The target is TM_1000, a UPF0332 family protein from Thermotoga maritima. Its site is a patch of helices and an adjoining loop, and the binder is a nanobody.

Target sequence: MNEKEKIIEYWRRRARECLDDAKLLLKNERLHSAVNRIYYALFYQVSALLLAKGLSFSKHSGVLAAFNREFVKTGKVNKELGKFYNRMFEHRKTGDYGELVEFEEENVKDWIRKAEGFLDAIEKLIEDLKRA

Starting nanobody: AVQLQASGGGFVQPGGSLRLSCAASGFSISVYHMGWFRQAPGKEREFVSYISPSGDSTYYEDSVKGRFTISRDNSKNTVYLQMNSLRAEDTATYYCAALLFADPDDYEEGVYYWGQGTQVTVSS

Backbone model:
């Protein structure tokens, strides 16, 4: 397995681990930490997808821009998944600086469910790129 | 086996210079962002500097800007940190790392491989 393939597989694994961590954090009422892990689950999976197309970025905003340009605007990823990534991106930013943002447990539960669907949808795209 | 071995540390007087090297074995650095971190006794490890895979983008922690220069030579599988105008507060163990991405809010989140450290001591 070449280095690029090792990194893609690492990110796919990290994505699932982060989502599992979010579920554990939710059970322990650590809502801000859970939201952080939800975002990183999406970020790792999208980074794997972009690397499968030969693209990598040093910044979170570069990953966001490339995902929107290459997959959402082209219709390869439906707009609702794109909006979900954008929303989690913004929640991660606001949660990092001690802003007095309160997350609700029911919203975090819903976001975990949406993240599961997101990871599955991106997984299919990664597999399609491998076969092309 | 994967290794990142930092070297070039030592004792130096304030105002002096050192050049750190970090040689990789078991993998190619060419696809990684490379970084330097440091840890002083009793303190948490902190980010020092970062360089993109191509070398086109570099970043520095504020306290080292203008004094430290990161560079890379992908053909030698090595990253460097030139440290000038050293101060007592630069005393630390310095670690290199291979990163998959650089997050200004948590540079360690992007670390994939950690290197072994080299000691830098700046004292009169």
């Amino acid at each position: 397995m070449n280095e690029k393939e090792k990194i893609i597989e690492y990110w796919r694994r990290r994505a699932r681990e982060c989502l599992d961590d979010a579920k554990l954090l939710l059970k322990n009422e650590r809502l801000h930490s859970a939201v952080n892990r939800i975002y990183y689950a999406l970020f790792y999976q999208v980074s794997a997808l972009l690397l499968a197309k030969g693209l990598s970025f040093s910044k979170h905003s570069g990953v966001l821009a490339a995902f929107n340009r290459e997959f959402v605007k082209t219709g390869k990823v439906n707009k609702e998944l794109g909006k979900f990534y954008n929303r989690m991106f913004e929640h991660r930013k606001t949660g990092d600086y001690g802003e007095l943002v309160e997350f609700e447990e029911e919203n975090v539960k819903d976001w975990i469910r949406k993240a599961e669907g997101f990871l599955d949808a991106i997984e299919k795209l990664i597999e399609d790129l491998k076969r092309a | 086996a994967v290794q990142l071995q930092a070297s070039g540390g030592g004792f130096v007087q304030p105002g002096g210079s050192l050049r750190l090297s970090c040689a990789a074995s078991g993998f190619s650095i060419s696809v990684y962002h490379m970084g330097w971190f440091r840890q002083a006794p009793g303190k948490e490890r902190e980010f020092v500097s970062y360089i993109s895979p191509s070398g086109d983008s570099t970043y520095y922690e504020d306290s080292v800007k203008g004094r430290f220069t990161i560079s890379r030579d992908n053909s030698k599988n090595t990253v460097y940190l030139q440290m000038n105008s050293l101060r007592a507060e630069d005393t630390a163990t310095y670690y290199c790392a291979a990163l998959l991405f650089a997050d200004p809010d948590d540079y360690e989140e992007g670390v994939y491989y950690w290197g072994q450290g080299t000691q830098v001591t700046v004292s009169s």

The target's helices present aromatic residues (Y10, W11, Y40, F43, Y44, Y97), charged ones (E3, R37, R92), I7 and H60, while its loop supplies F57, S58 and K59. Numbering runs sequentially along each chain, without an antibody scheme.

Every structure and effect on binding here is a computed prediction rather than a measurement. Each mutant carries one nanobody mutation and is compared with the incumbent, the best design so far.

## F101W

Problem: Is the F101W mutant better, worse or tied?

Solution: Far better, by prediction, and it becomes the incumbent. In CDR3, phenylalanine rests against target F43 and Y44. Tryptophan keeps both and also reaches target S58, suggesting that its larger ring fills this aromatic hollow more fully. Nearby hydrogen bonds rearrange too, with binder D106 replacing binder D103 as the partner of target Y40.

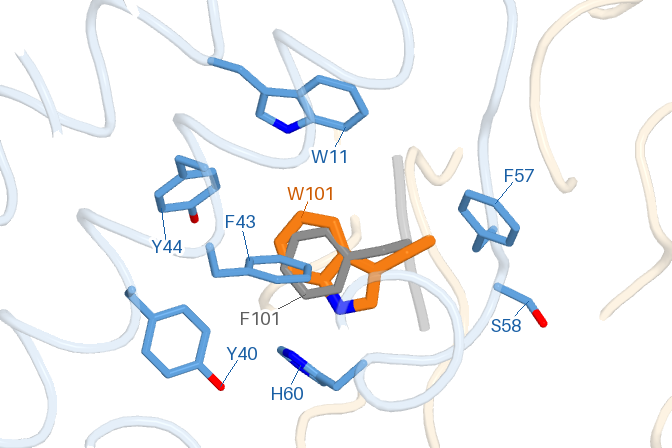
F101W, with the old side chain gray, the new one orange, and target residues including F43, Y44 and S58 blue. In every panel, a dashed line is a polar contact in that particular model; the description keeps to bonds found in a majority of the models.

## P53I

Problem: What is the verdict on P53I?

Solution: Predicted neutral, so the incumbent stays. This CDR2 proline has no lasting target contact, and isoleucine only grazes target S56. New contacts elsewhere, including a salt bridge from binder D106 to target R92, bring no clear gain.

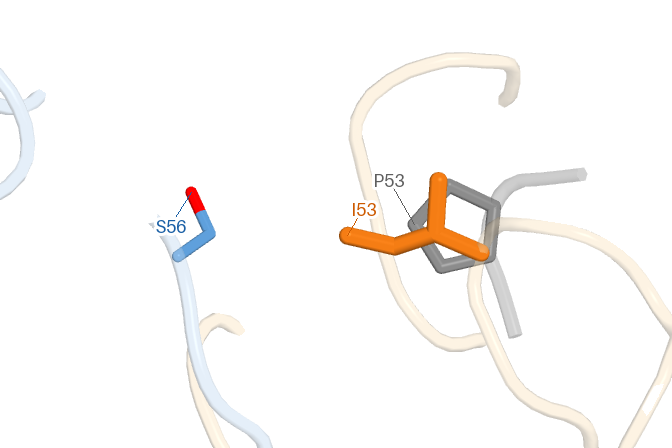
P53I beside target S56.

## L100D

Problem: What would you expect from L100D?

Solution: Expect much weaker binding. The CDR3 leucine nestles against target I7, Y10 and W11, whereas the aspartate mutant cannot be placed reliably. A charge probably pays dearly for shedding water against this hydrophobic patch. Leucine stays.

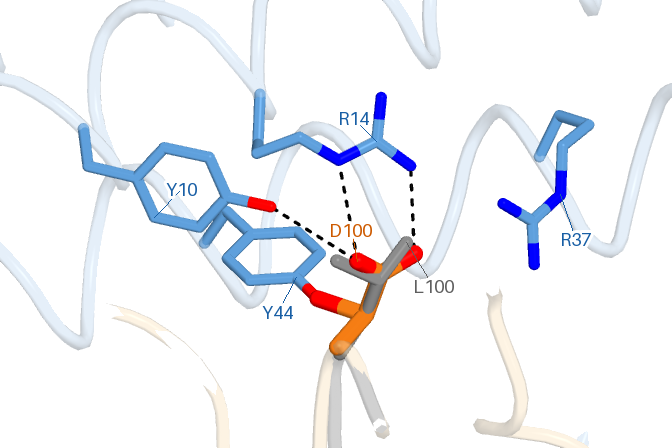
L100D, with the old binder laid onto the new pose, near target Y10, R14, R37 and Y44.

## Y50N

Problem: How would you tag Y50N: better, worse or a tie?

Solution: Slightly better in the prediction, so N50 joins W101 in the incumbent. The CDR2 tyrosine only brushes target S58, and asparagine makes no consistent contact. The contacts do not explain this small gain.

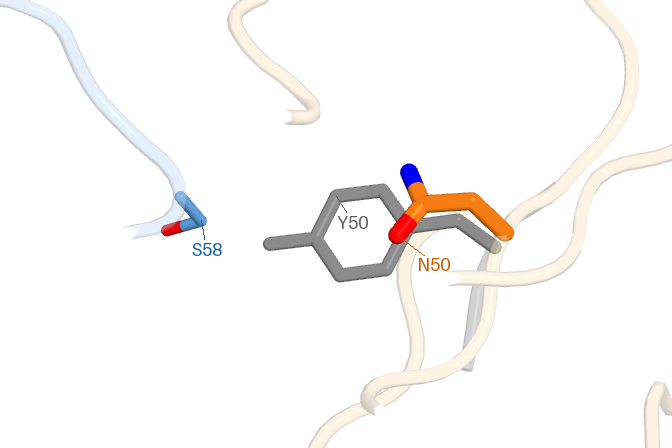
Y50N near target S58.

## Y112F

Problem: Your verdict on Y112F?

Solution: Neutral, as modelled, and it is not kept. Either ring at this CDR3 position lies against target Y10, so the tyrosine hydroxyl seems dispensable. Binder Y113 gains a hydrogen bond to target K6 without evident benefit.

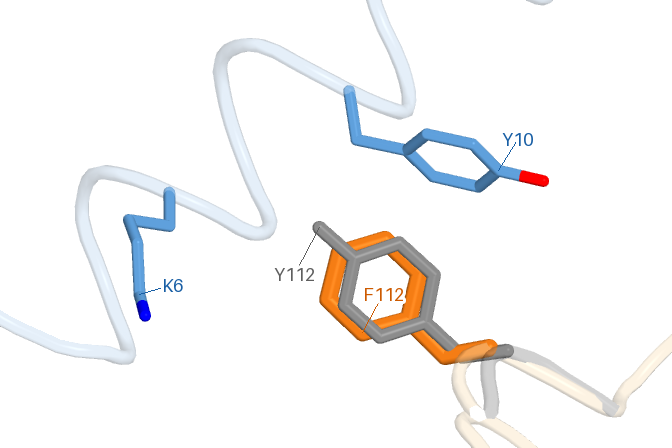
Y112F with target K6 and Y10.

## W101F

Problem: What should happen if W101F restores the original residue?

Solution: Expect weaker binding, so tryptophan stays. This time phenylalanine touches the same target residues, F43, Y44 and S58. The partners alone cannot explain the loss, though the smaller ring may cover them less completely.

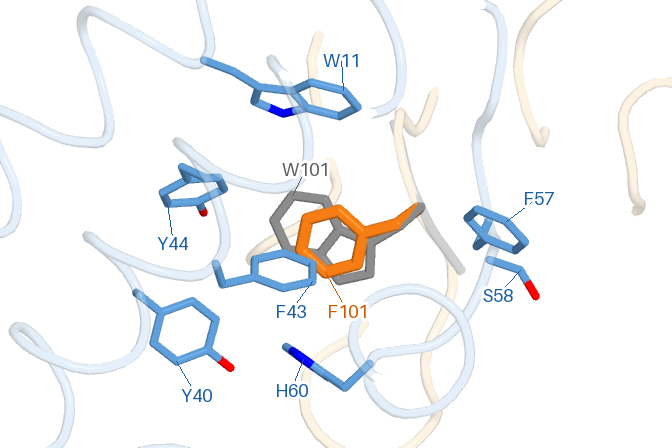
W101F among target F43, Y44 and S58.

## P53I with N50

Problem: With binder N50 in place, is P53I better, worse or tied?

Solution: A predicted tie, and proline remains. Isoleucine again just skims target S56, where proline has no partner. Binder H33 and Y59 gain hydrogen bonds to target S58 and K59, respectively, but added contacts need not improve a design.

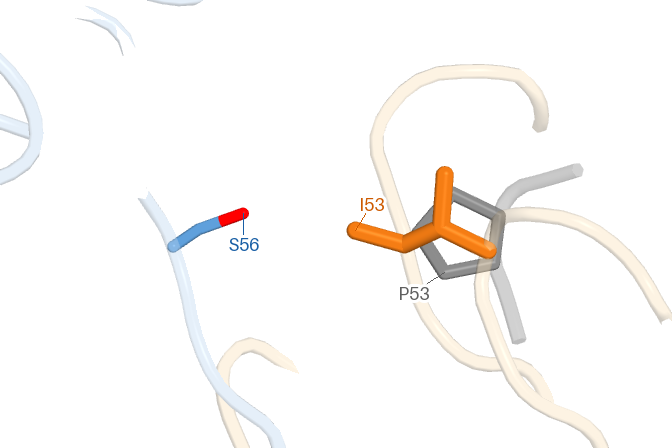
P53I and target S56.

## W101I

Problem: How do you judge W101I?

Solution: Strongly detrimental in the prediction, and it is dropped. Isoleucine keeps target F43 but loses tryptophan's contacts with target Y44 and S58, and binder D103 leaves target K59. A short, branched side chain apparently cannot span what a broad ring does.

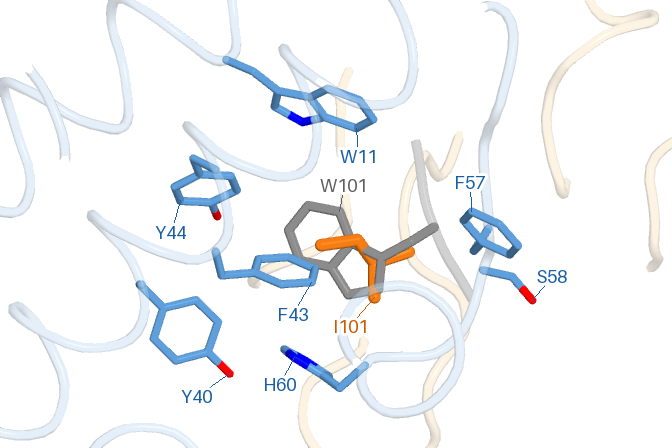
W101I with target F43, Y44 and S58.

## W101V

Problem: What would you expect of W101V against this target?

Solution: Expect far weaker binding. Tryptophan's packing on target F43, Y44 and S58 gives way to an uncertain binding geometry. Valine is smaller still than isoleucine, which suggests that hydrophobicity without enough surface falls short. The incumbent stands.

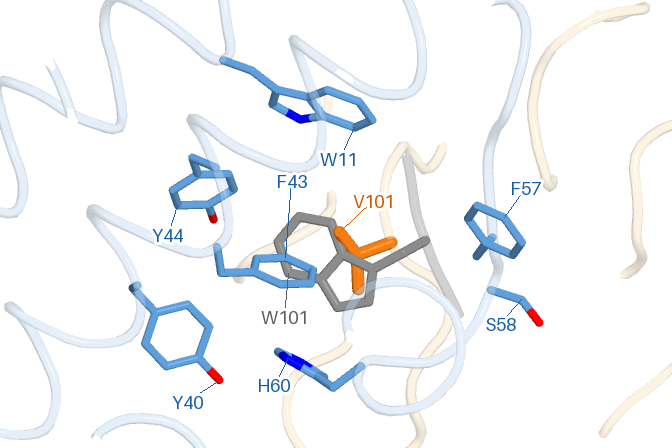
W101V near target F43, Y44 and S58.

## E109W

Problem: Better, worse or a tie for E109W?

Solution: Far worse, as computed, so glutamate stays. This CDR3 residue forms a salt bridge with target R37 and leans on target Y40. With tryptophan, no dependable pose emerges, plausibly because the charge pair is lost and the bulk fits poorly.

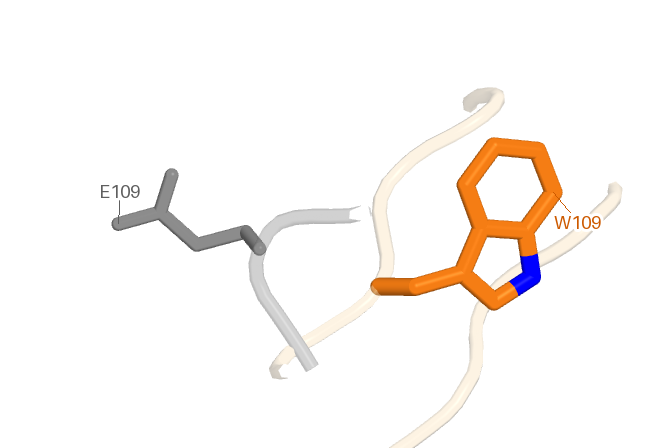
E109W, with the old binder laid onto the new pose and no target residue close enough to draw.

## D103Y

Problem: What verdict does D103Y earn?

Solution: Predicted to be severely detrimental, it is set aside. The CDR3 aspartate sits against target K59 and H60 and hydrogen bonds to the latter's backbone. The mutant's placement is unresolved, perhaps because tyrosine is too long to reproduce that close polar fit.

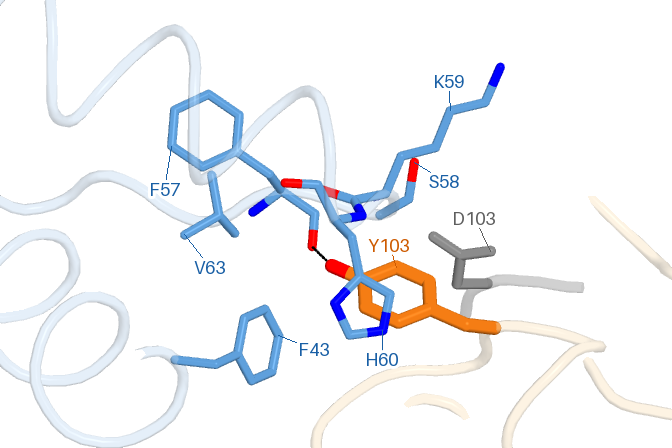
D103Y beside target S58, K59 and H60.

## G26E

Problem: What would G26E do to binding?

Solution: Expect it to be roughly unchanged, leaving the incumbent in place. Neither glycine nor glutamate at this CDR1 position engages the target steadily, which probably explains the tolerance. Elsewhere, binder W101 picks up a contact with target W11.

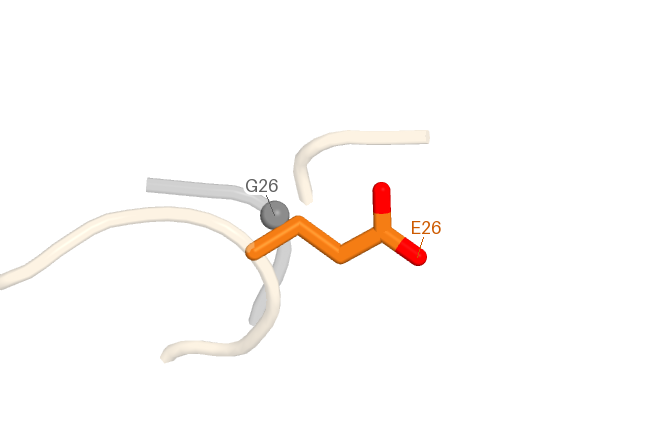
G26E, with no target residue near enough to draw.

## Y112H

Problem: Which tag fits Y112H: better, worse or tie?

Solution: Better, by prediction, and H112 joins N50 and W101 in the incumbent. Histidine lies against target Y10, just as tyrosine and phenylalanine do. A smaller, polar ring may suit this spot, but the contacts leave the gain unexplained.

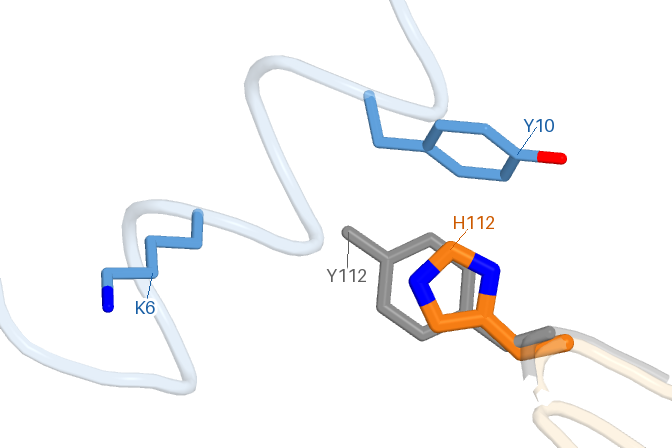
Y112H with target K6 and Y10.

## D106E

Problem: And the verdict on D106E?

Solution: Highly detrimental, as modelled, so aspartate is retained. In CDR3 it hydrogen bonds to target Y40 and H60 and presses against the latter. Glutamate keeps the charge yet yields no trustworthy pose, suggesting that its extra methylene misaligns those bonds.

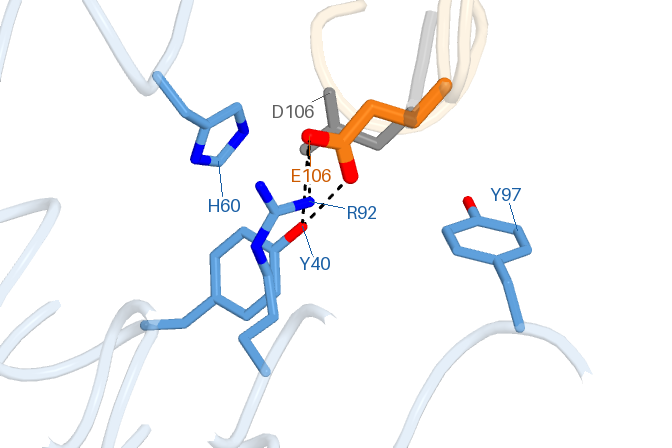
D106E among target Y40, H60, R92 and Y97.

## A102P

Problem: What do you anticipate from A102P?

Solution: Expect much weaker binding. The backbone of this CDR3 alanine hydrogen bonds to the backbone of target S58, while the mutant finds no convincing arrangement. Proline lacks an amide hydrogen and restricts the chain, and either feature could break that pairing. Alanine stays.

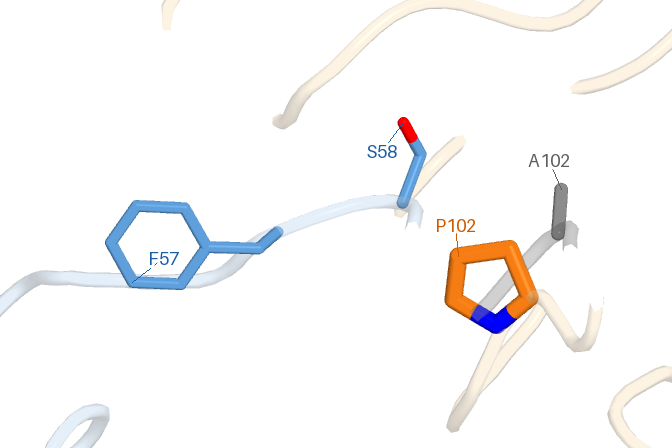
A102P beside target F57 and S58.

## E109D

Problem: Would you call E109D better, worse or tied?

Solution: Far worse in the prediction, and it is not adopted. Glutamate's salt bridge to target R37 and packing on target Y40 give way to glancing contacts with target Y40 and Y44. Binder W101 also loses target S58. Aspartate has the charge but apparently lacks the reach.

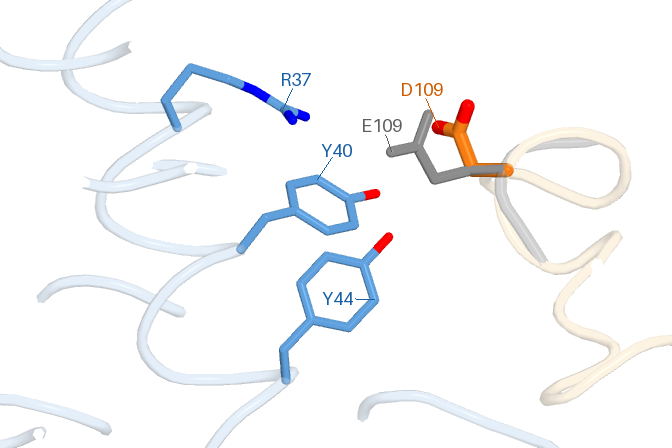
E109D with target R37, Y40 and Y44.

## What the target favors

The best design carries Y50N, F101W and Y112H. It is predicted to be far better than the start, with a confidently modelled interface.

Final nanobody: AVQLQASGGGFVQPGGSLRLSCAASGFSISVYHMGWFRQAPGKEREFVSNISPSGDSTYYEDSVKGRFTISRDNSKNTVYLQMNSLRAEDTATYYCAALLWADPDDYEEGVHYWGQGTQVTVSS

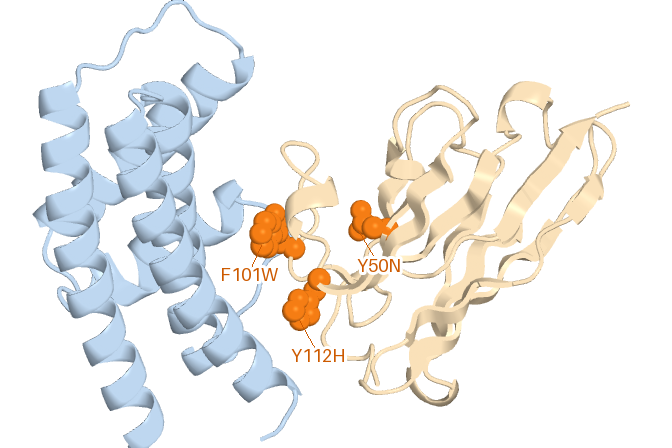
The final complex, with the target pale blue, the binder pale orange, and the side chains changed by Y50N, F101W and Y112H as orange spheres.

The predictions favor an interface carried by CDR3, supported by CDR1 contacts with target E3, I7 and S58. For packing, they favor hydrophobic binder L100 against target I7, Y10 and W11, and a broad ring at binder 101 across target F43, Y44 and S58, with tryptophan the best tried. At binder 112, histidine is preferred to tyrosine against target Y10.

The polar contacts appear to need precise geometry. The predictions favor keeping binder A102 paired with the backbone of target S58, short aspartates at binder 103 and 106 around target H60, and glutamate at binder 109 to reach target R37. Outside CDR3, binder N50 helps slightly, while G26E and P53I matter little.

By these predictions, the changes to avoid in the binder are an acid at 100, a smaller side chain at 101, proline at 102, bulky aromatics at 103 or 109, and even swapping one acid for the other at 106 or 109.